# Reading an antibody interface with an oyster zinc-binding domain

The target is the zinc-binding loop region of a homing endonuclease domain-containing protein from the Pacific oyster, Crassostrea gigas. Its binding site combines a largely nonpolar patch of helix and strand with neighbouring loops, one of them rich in histidine.

Target sequence: MEDFFEQLRLRILEKSEIQGGPGGCFVWKGATTAHGYGVLRVRWPEEGPKFERVHRAILMAQMRLTRSQFPGGNLEVSHLCHKKLCVNAAHLVLETHEVNQERNHCKAQGFCCRAHHPHCILPCN

The binder is an antibody Fv, numbered sequentially along each chain. Its residues are labelled VH or VL; all others belong to the target.

Starting design: VH: EVQLQQSGAELVRPGASVKLSCTASGFTFTNSDMHWVKQRPEQGLEWIGRIDLRYGVTRYAPKFQDKATITADTSSNTAYLQLSSLTSEDTAVYYCTRAQTIIPGTLDYWGQGTTLTVSS VL: DIQMTQTTSSLSASLGDRVTISCRASQDISKLLNWYQQKPDGTVKLLIYYTKVLQSGVPSRFSGSGSGTDYSLTISNLEQEDIATYFCQQSYSGGVTFGGGTKLEIK

The predicted pose of the binder on its target:
Amino acid sequence: MEDFFEQLRLRILEKSEIQGGPGGCFVWKGATTAHGYGVLRVRWPEEGPKFERVHRAILMAQMRLTRSQFPGGNLEVSHLCHKKLCVNAAHLVLETHEVNQERNHCKAQGFCCRAHHPHCILPCN
Amino acid sequence: EVQLQQSGAELVRPGASVKLSCTASGFTFTNSDMHWVKQRPEQGLEWIGRIDLRYGVTRYAPKFQDKATITADTSSNTAYLQLSSLTSEDTAVYYCTRAQTIIPGTLDYWGQGTTLTVSS
Amino acid sequence: DIQMTQTTSSLSASLGDRVTISCRASQDISKLLNWYQQKPDGTVKLLIYYTKVLQSGVPSRFSGSGSGTDYSLTISNLEQEDIATYFCQQSYSGGVTFGGGTKLEIK
């Protein structure tokens, strides 16, 4: 049903605020995990209530995939902007764990290395 | 509405060069990659390469490394494909197409195509 | 390079039929498989990405499935406007690679 995924998307956005800067992050203002990721409880129609990281949940809503249908295994959702609380889908990518970990070098330097595609939303040197 | 408007048909002689254009509207140009794809009936769709529209970084399929040059002008929201040393093998339709961010390499909007004819 | 194979180059079906178009990758591509429709006038549209996610505006009679190396596009309740050539495409690694296409005709 389209209403479930659209309502989930709206619920996430209603608890998020536009933040200035390059690319225009949408920053989650609700609950967070101990490691700084946004979290919310989602009542899935067939799977029941589950805690979801919000950056994953916004993509589930946008792609209209249930929890069981969403990419797993070696794929994960990375932030191109390196802001853990950003829920702007334009700043999110599905990629392998290895590529996601490689992006941590860019975050540590504060500059994109140009080695990753799509590149990080950081100044490029 | 996302639109990719390509330049008109070209008829050129062997040995010449040509520069095809693709003008974008309806999205923030520099937030995307632009790809170019060649189509001949016998070979189907062939990926030529891409340009990162924010930073101008290119990547080419090996077959096109010495044939194609992809550039962009962010002030006019236009990407370009230049083809050099034209032969009859370059006769084809050429498409520009935009990549989505969420899953890289997914080409979500396509231009109408430009027909290039290299007469011998 | 990852090779994408569509062994059926053309297919004929009747209006209202269910049609399945197959695509095979030379290696596991982790469901990073897209489907494109090219109309006879040359217009190309993304139909499906990540194996089963419908692009906005695509009718629900289109669906995708598969994993590993084997993927398919299914069109239920075939309509006249579905006359087109259908291409699969991997987005897993390297550059972009397309299948050879499957031309669908109504008969």

At the outset, CDR-H3 lies against L59, A90, V93, L94 and P118. CDR-H1 and CDR-H2 meet H117 and H119, while VL touches M63, L65, P71 and L75. Every structure and outcome here is predicted, and none rests on a binding measurement.

## Trial 1: VH N31E + VL S30I

VH N31 in CDR-H1 has no stable contact, and VL S30 in CDR-L1 only grazes N74 and L75. With both replaced, the design is predicted to bind better and becomes the running best.

VL I30 rests against N74, while VH E31 brushes A90. Elsewhere, VH I102 gains contact with M63 and L94, VL Y49 meets M63, and VH Y55 loses a hydrogen bond to the L122 backbone. Added nonpolar contact may explain the gain, though neither substitution can be credited alone.

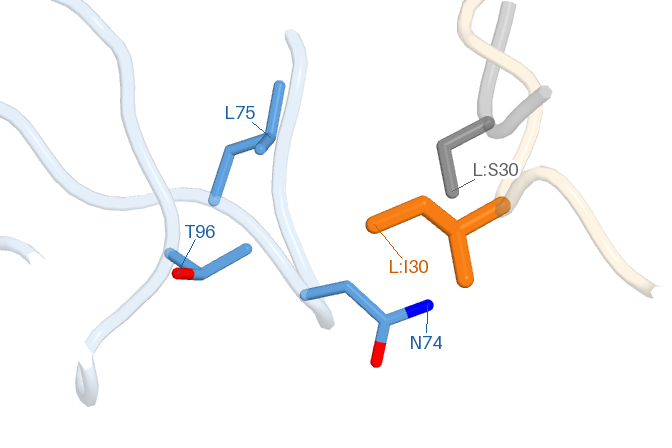
VL S30I beside target N74, L75 and T96, with the old side chain gray, the new one orange and target residues blue. The close-ups each come from a single predicted structure, whose polar contacts are dashed; the discussion ignores those that don't recur across predictions.

## Trial 2: VH D52T + VL Y49W

VH D52 in CDR-H2 hydrogen-bonds to H119, and the framework residue VL Y49 lies against M63. The modelled interaction gets far weaker, and the pair is discarded.

No reliable binding arrangement emerges. Threonine removes a charge beside the histidines and tryptophan needs more room than tyrosine, so either could be responsible.

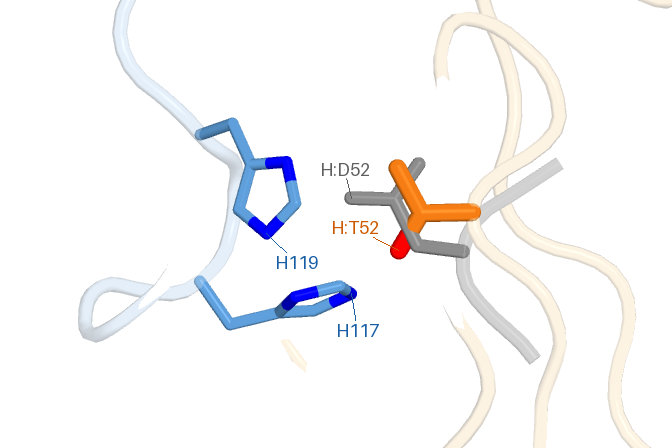
VH D52T with target H117 and H119.

## Trial 3: VH D52M + VH T101F

Here the H119 partner VH D52 changes together with VH T101, a CDR-H3 residue that lightly touches L92, V93 and P118. This variant is predicted to bind much worse and is dropped.

Its position on the target is uncertain. Methionine cannot reproduce the carboxylate's hydrogen bonding, and phenylalanine may crowd the strand, but the two effects cannot be separated.

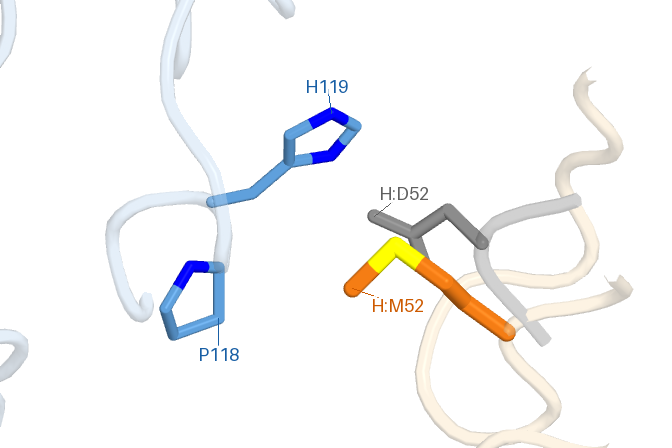
VH D52M near target P118 and H119.

## Trial 4: VL L32P

VL L32 in CDR-L1 makes only glancing contact with L75. Proline leaves the modelled interaction far weaker, so leucine stays.

The complex has no dependable geometry. Losing so light a contact hardly explains this; more plausibly, proline distorts the loop by restricting its backbone and removing an amide hydrogen.

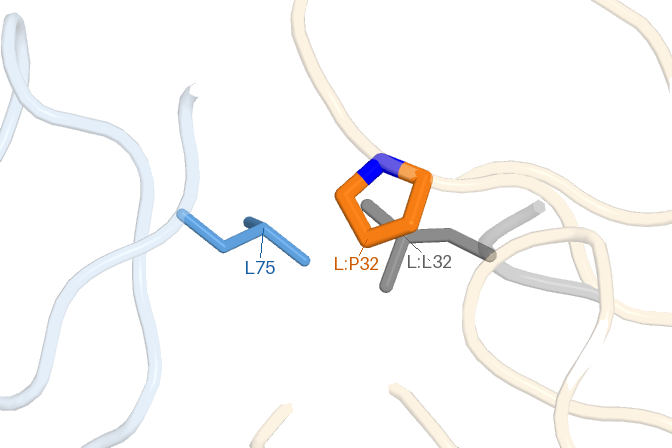
VL L32P beside target L75.

## Trial 5: VL V53L

VL V53 in CDR-L2 sits against L65. The leucine variant is predicted to bind better and takes over as the running best.

VL L53 keeps L65 and also reaches Q69 and P71. VH I103 gains contact with M63, although VH Y55 gives up a hydrogen bond to the C120 backbone. One extra carbon probably lets the side chain cover more of this mostly nonpolar surface.

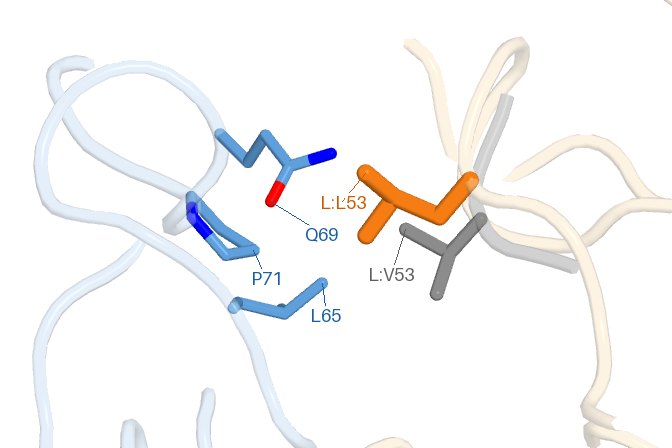
VL V53L with target L65, Q69 and P71.

## Trial 6: VH Q100H

VH Q100 in CDR-H3 has no persistent target partner. With histidine, predicted binding is essentially unchanged, and the running best stands.

The new ring skims M63, and VH I102 picks up Q62. These additions appear too marginal to matter.

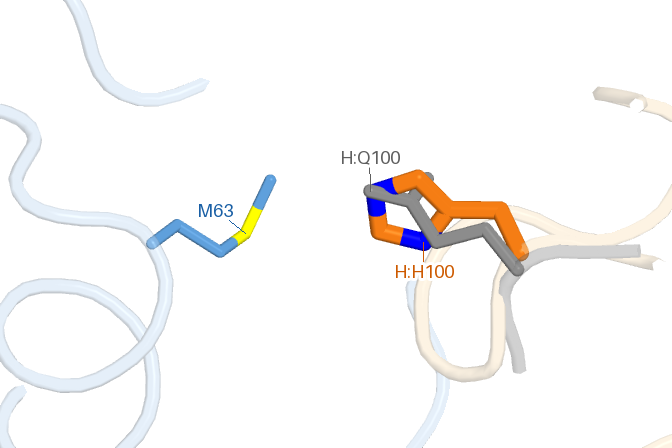
VH Q100H near target M63.

## Trial 7: VH R50K + VH P104I

VH R50 in CDR-H2 both hydrogen-bonds to H117 and lies against it, while VH P104 in CDR-H3 nestles against V93 and P118. Replacing them makes the modelled interaction much weaker, and both original residues are retained.

No trustworthy placement results. Lysine preserves the charge but lacks arginine's flat guanidinium group, and isoleucine removes proline's backbone constraint. Either loss could unsettle the interface.

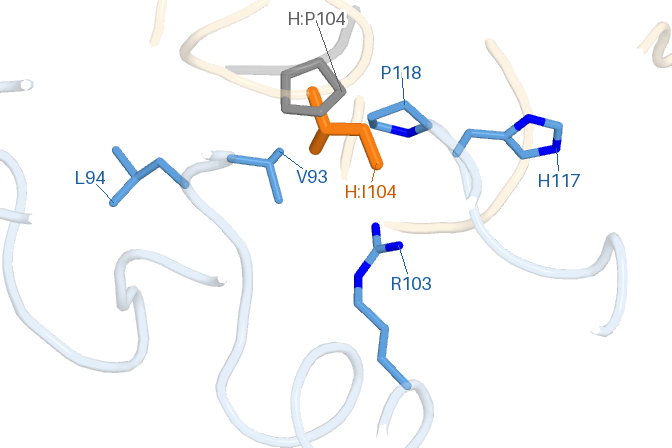
VH P104I among target V93, L94, R103, H117 and P118.

## Trial 8: VH T101Q

VH T101, in light contact with L92, V93 and P118, now changes alone. The design is predicted to bind about as well as the running best, which keeps threonine.

Glutamine forms a hydrogen bond to the A90 backbone. A new bond need not bring a net gain, since its benefit may be offset by shedding water and immobilizing a flexible side chain.

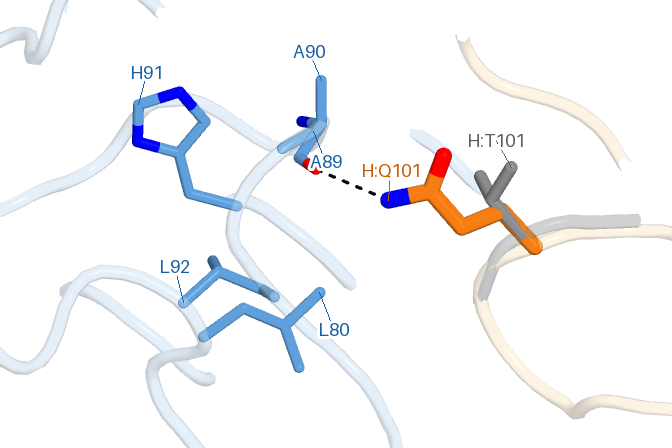
VH T101Q with target L80, A89, A90, H91 and L92.

## Trial 9: VH D33Q + VL Y49F

VH D33 in CDR-H1 hydrogen-bonds to H117, and VL Y49 contacts M63. Together, the substitutions are predicted to bind far worse and are set aside.

The binder cannot be placed with confidence. Phenylalanine keeps the ring and loses only a hydroxyl, whereas glutamine alters both charge and length. That makes VH D33Q the likelier cause, though it is not isolated.

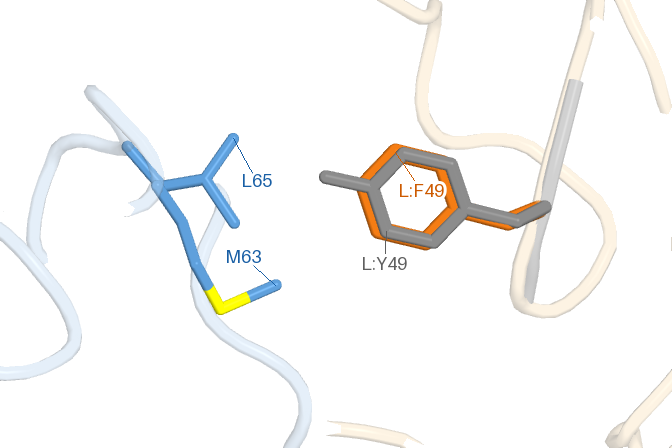
VL Y49F beside target M63 and L65.

## Trial 10: VH D52S + VH V57E

Both positions lie in CDR-H2, where VH D52 bonds to H119 and VH V57 just reaches R114. The modelled interaction gets weaker, so neither change is kept.

VH E57 now hydrogen-bonds to H119, and VH Y55 to its backbone, while VH S52 only brushes H117. The new bonds may fail to compensate for the missing aspartate. Every replacement of VH D52 so far accompanies a decline, but always alongside another substitution.

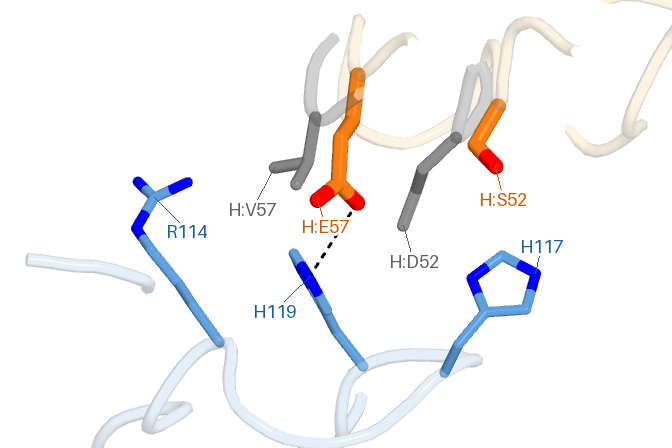
VH V57E and VH D52S with target R114, H117 and H119.

## Trial 11: VH V57D + VL K31N

VH V57 grazes R114, as VL K31 in CDR-L1 does N74. This combination is predicted to bind better and is the new running best.

VH D57 forms a salt bridge with R114 and a hydrogen bond to H119. VH D52 trades its own H119 bond for contact with H117, and VH Y55 regains the C120 backbone. VL N31 has no lasting contact, so the charge pairing is the likelier source of the gain. Unlike the glutamate in trial 10, this acid joins VH D52, leaving open whether side-chain length or the retained neighbour makes the difference.

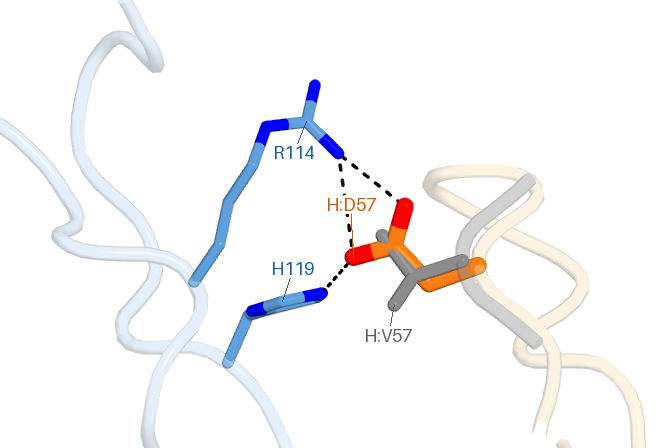
VH V57D with target R114 and H119.

## Trial 12: VH I103A

VH I103 in CDR-H3 presses against M63 and L94. With alanine, the modelled interaction becomes far weaker, and the substitution is rejected.

Alanine holds neither contact. VH I102 also loses its packing on L94, VL I30 shifts from N74 to T96, VL Y50 shifts from L75 to L94, and VH T101 gains P118. These rearrangements apparently cannot replace a large side chain filling the hydrophobic patch.

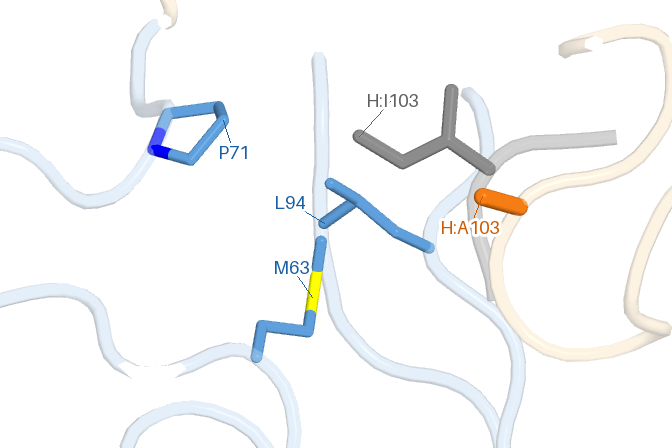
VH I103A with target M63, P71 and L94.

## Trial 13: VH I103L + VL T51S

VH I103 again starts against M63 and L94, while VL T51 in CDR-L2 has no regular target contact. The resulting design is predicted to bind better and replaces the running best.

Leucine preserves both contacts, and serine adds none. VH T101 settles against P118, while VH I102 loses its packing on L94. The contacts do not clearly explain the gain: leucine's branching may fit better, or serine may act indirectly.

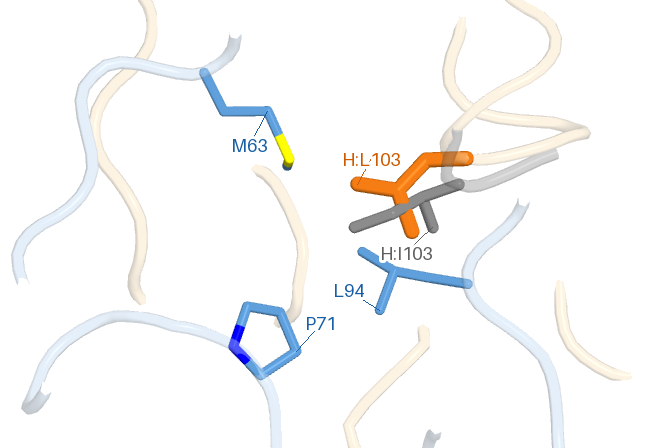
VH I103L with target M63, P71 and L94.

## Trial 14: VL L32F

VL L32 lies at the edge of contact with L75. Phenylalanine is predicted to bind worse, and leucine remains.

The ring does pack against L75, but VL L53 loses Q69. Extra bulk may shift VL enough to cost more than it adds. Together with the proline result, this suggests a position sensitive to shape.

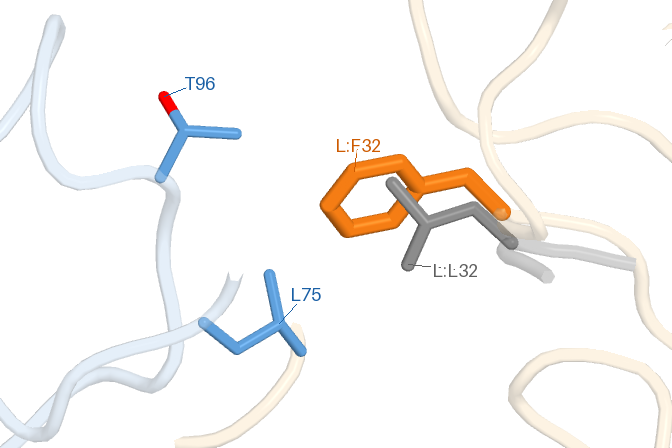
VL L32F beside target L75 and T96.

## Trial 15: VH D33Q + VH I102E

VH D33 bonds to H117. VH I102 in CDR-H3 lies against L59 and M63 and shares a backbone-to-backbone hydrogen bond with L94. The modelled interaction is much weaker after the double change, which is not adopted.

No convincing bound arrangement remains. Glutamate would put a charge against nonpolar residues, but VH D33Q also appears in the far weaker design of trial 9, so either may be responsible.

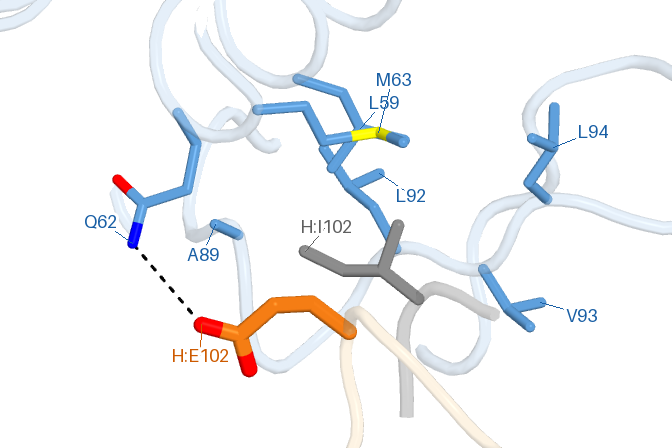
VH I102E among target L59, Q62, M63, A89, L92, V93 and L94.

## What the target wants from a binder

The overall best design comes from trial 13. It carries VH N31E + V57D + I103L and VL S30I + K31N + T51S + V53L, and is predicted to bind far better than the start, with a confidently modelled interface.

Final design: VH: EVQLQQSGAELVRPGASVKLSCTASGFTFTESDMHWVKQRPEQGLEWIGRIDLRYGDTRYAPKFQDKATITADTSSNTAYLQLSSLTSEDTAVYYCTRAQTILPGTLDYWGQGTTLTVSS VL: DIQMTQTTSSLSASLGDRVTISCRASQDIINLLNWYQQKPDGTVKLLIYYSKLLQSGVPSRFSGSGSGTDYSLTISNLEQEDIATYFCQQSYSGGVTFGGGTKLEIK

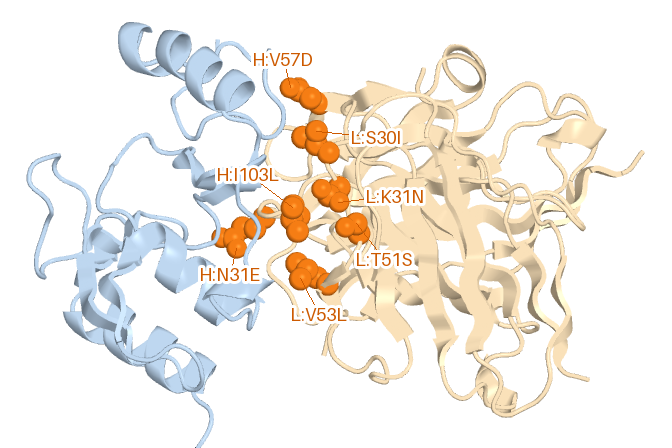
The final complex, with the target pale blue, the binder pale orange and side chains that differ from the start shown as orange spheres.

On the nonpolar patch, the predictions favor substantial aliphatic side chains: VH I102 against L59 and M63, and VH L103 against M63 and L94, with VH P104 beside V93 and P118. VL extends this surface, with VL L53 reaching L65, Q69 and P71, VL Y50 covering P71 and L75, and VL I30 meeting N74.

At the histidine-rich loop, they favor well-placed charged groups: VH D33, VH R50 and VH D52 around H117, and VH D57 pairing with R114 and H119. VH Y55 adds an aromatic surface against H119 and C124. Evidence for the individual charged residues comes only from paired substitutions.

The clearest changes to avoid are shrinking VH 103 to alanine and placing proline or phenylalanine at VL 32. Disturbing the residues around H117 or putting a charge at VH 102 also looks risky, while the extra contacts tried at VH 100 and VH 101 bring no predicted benefit.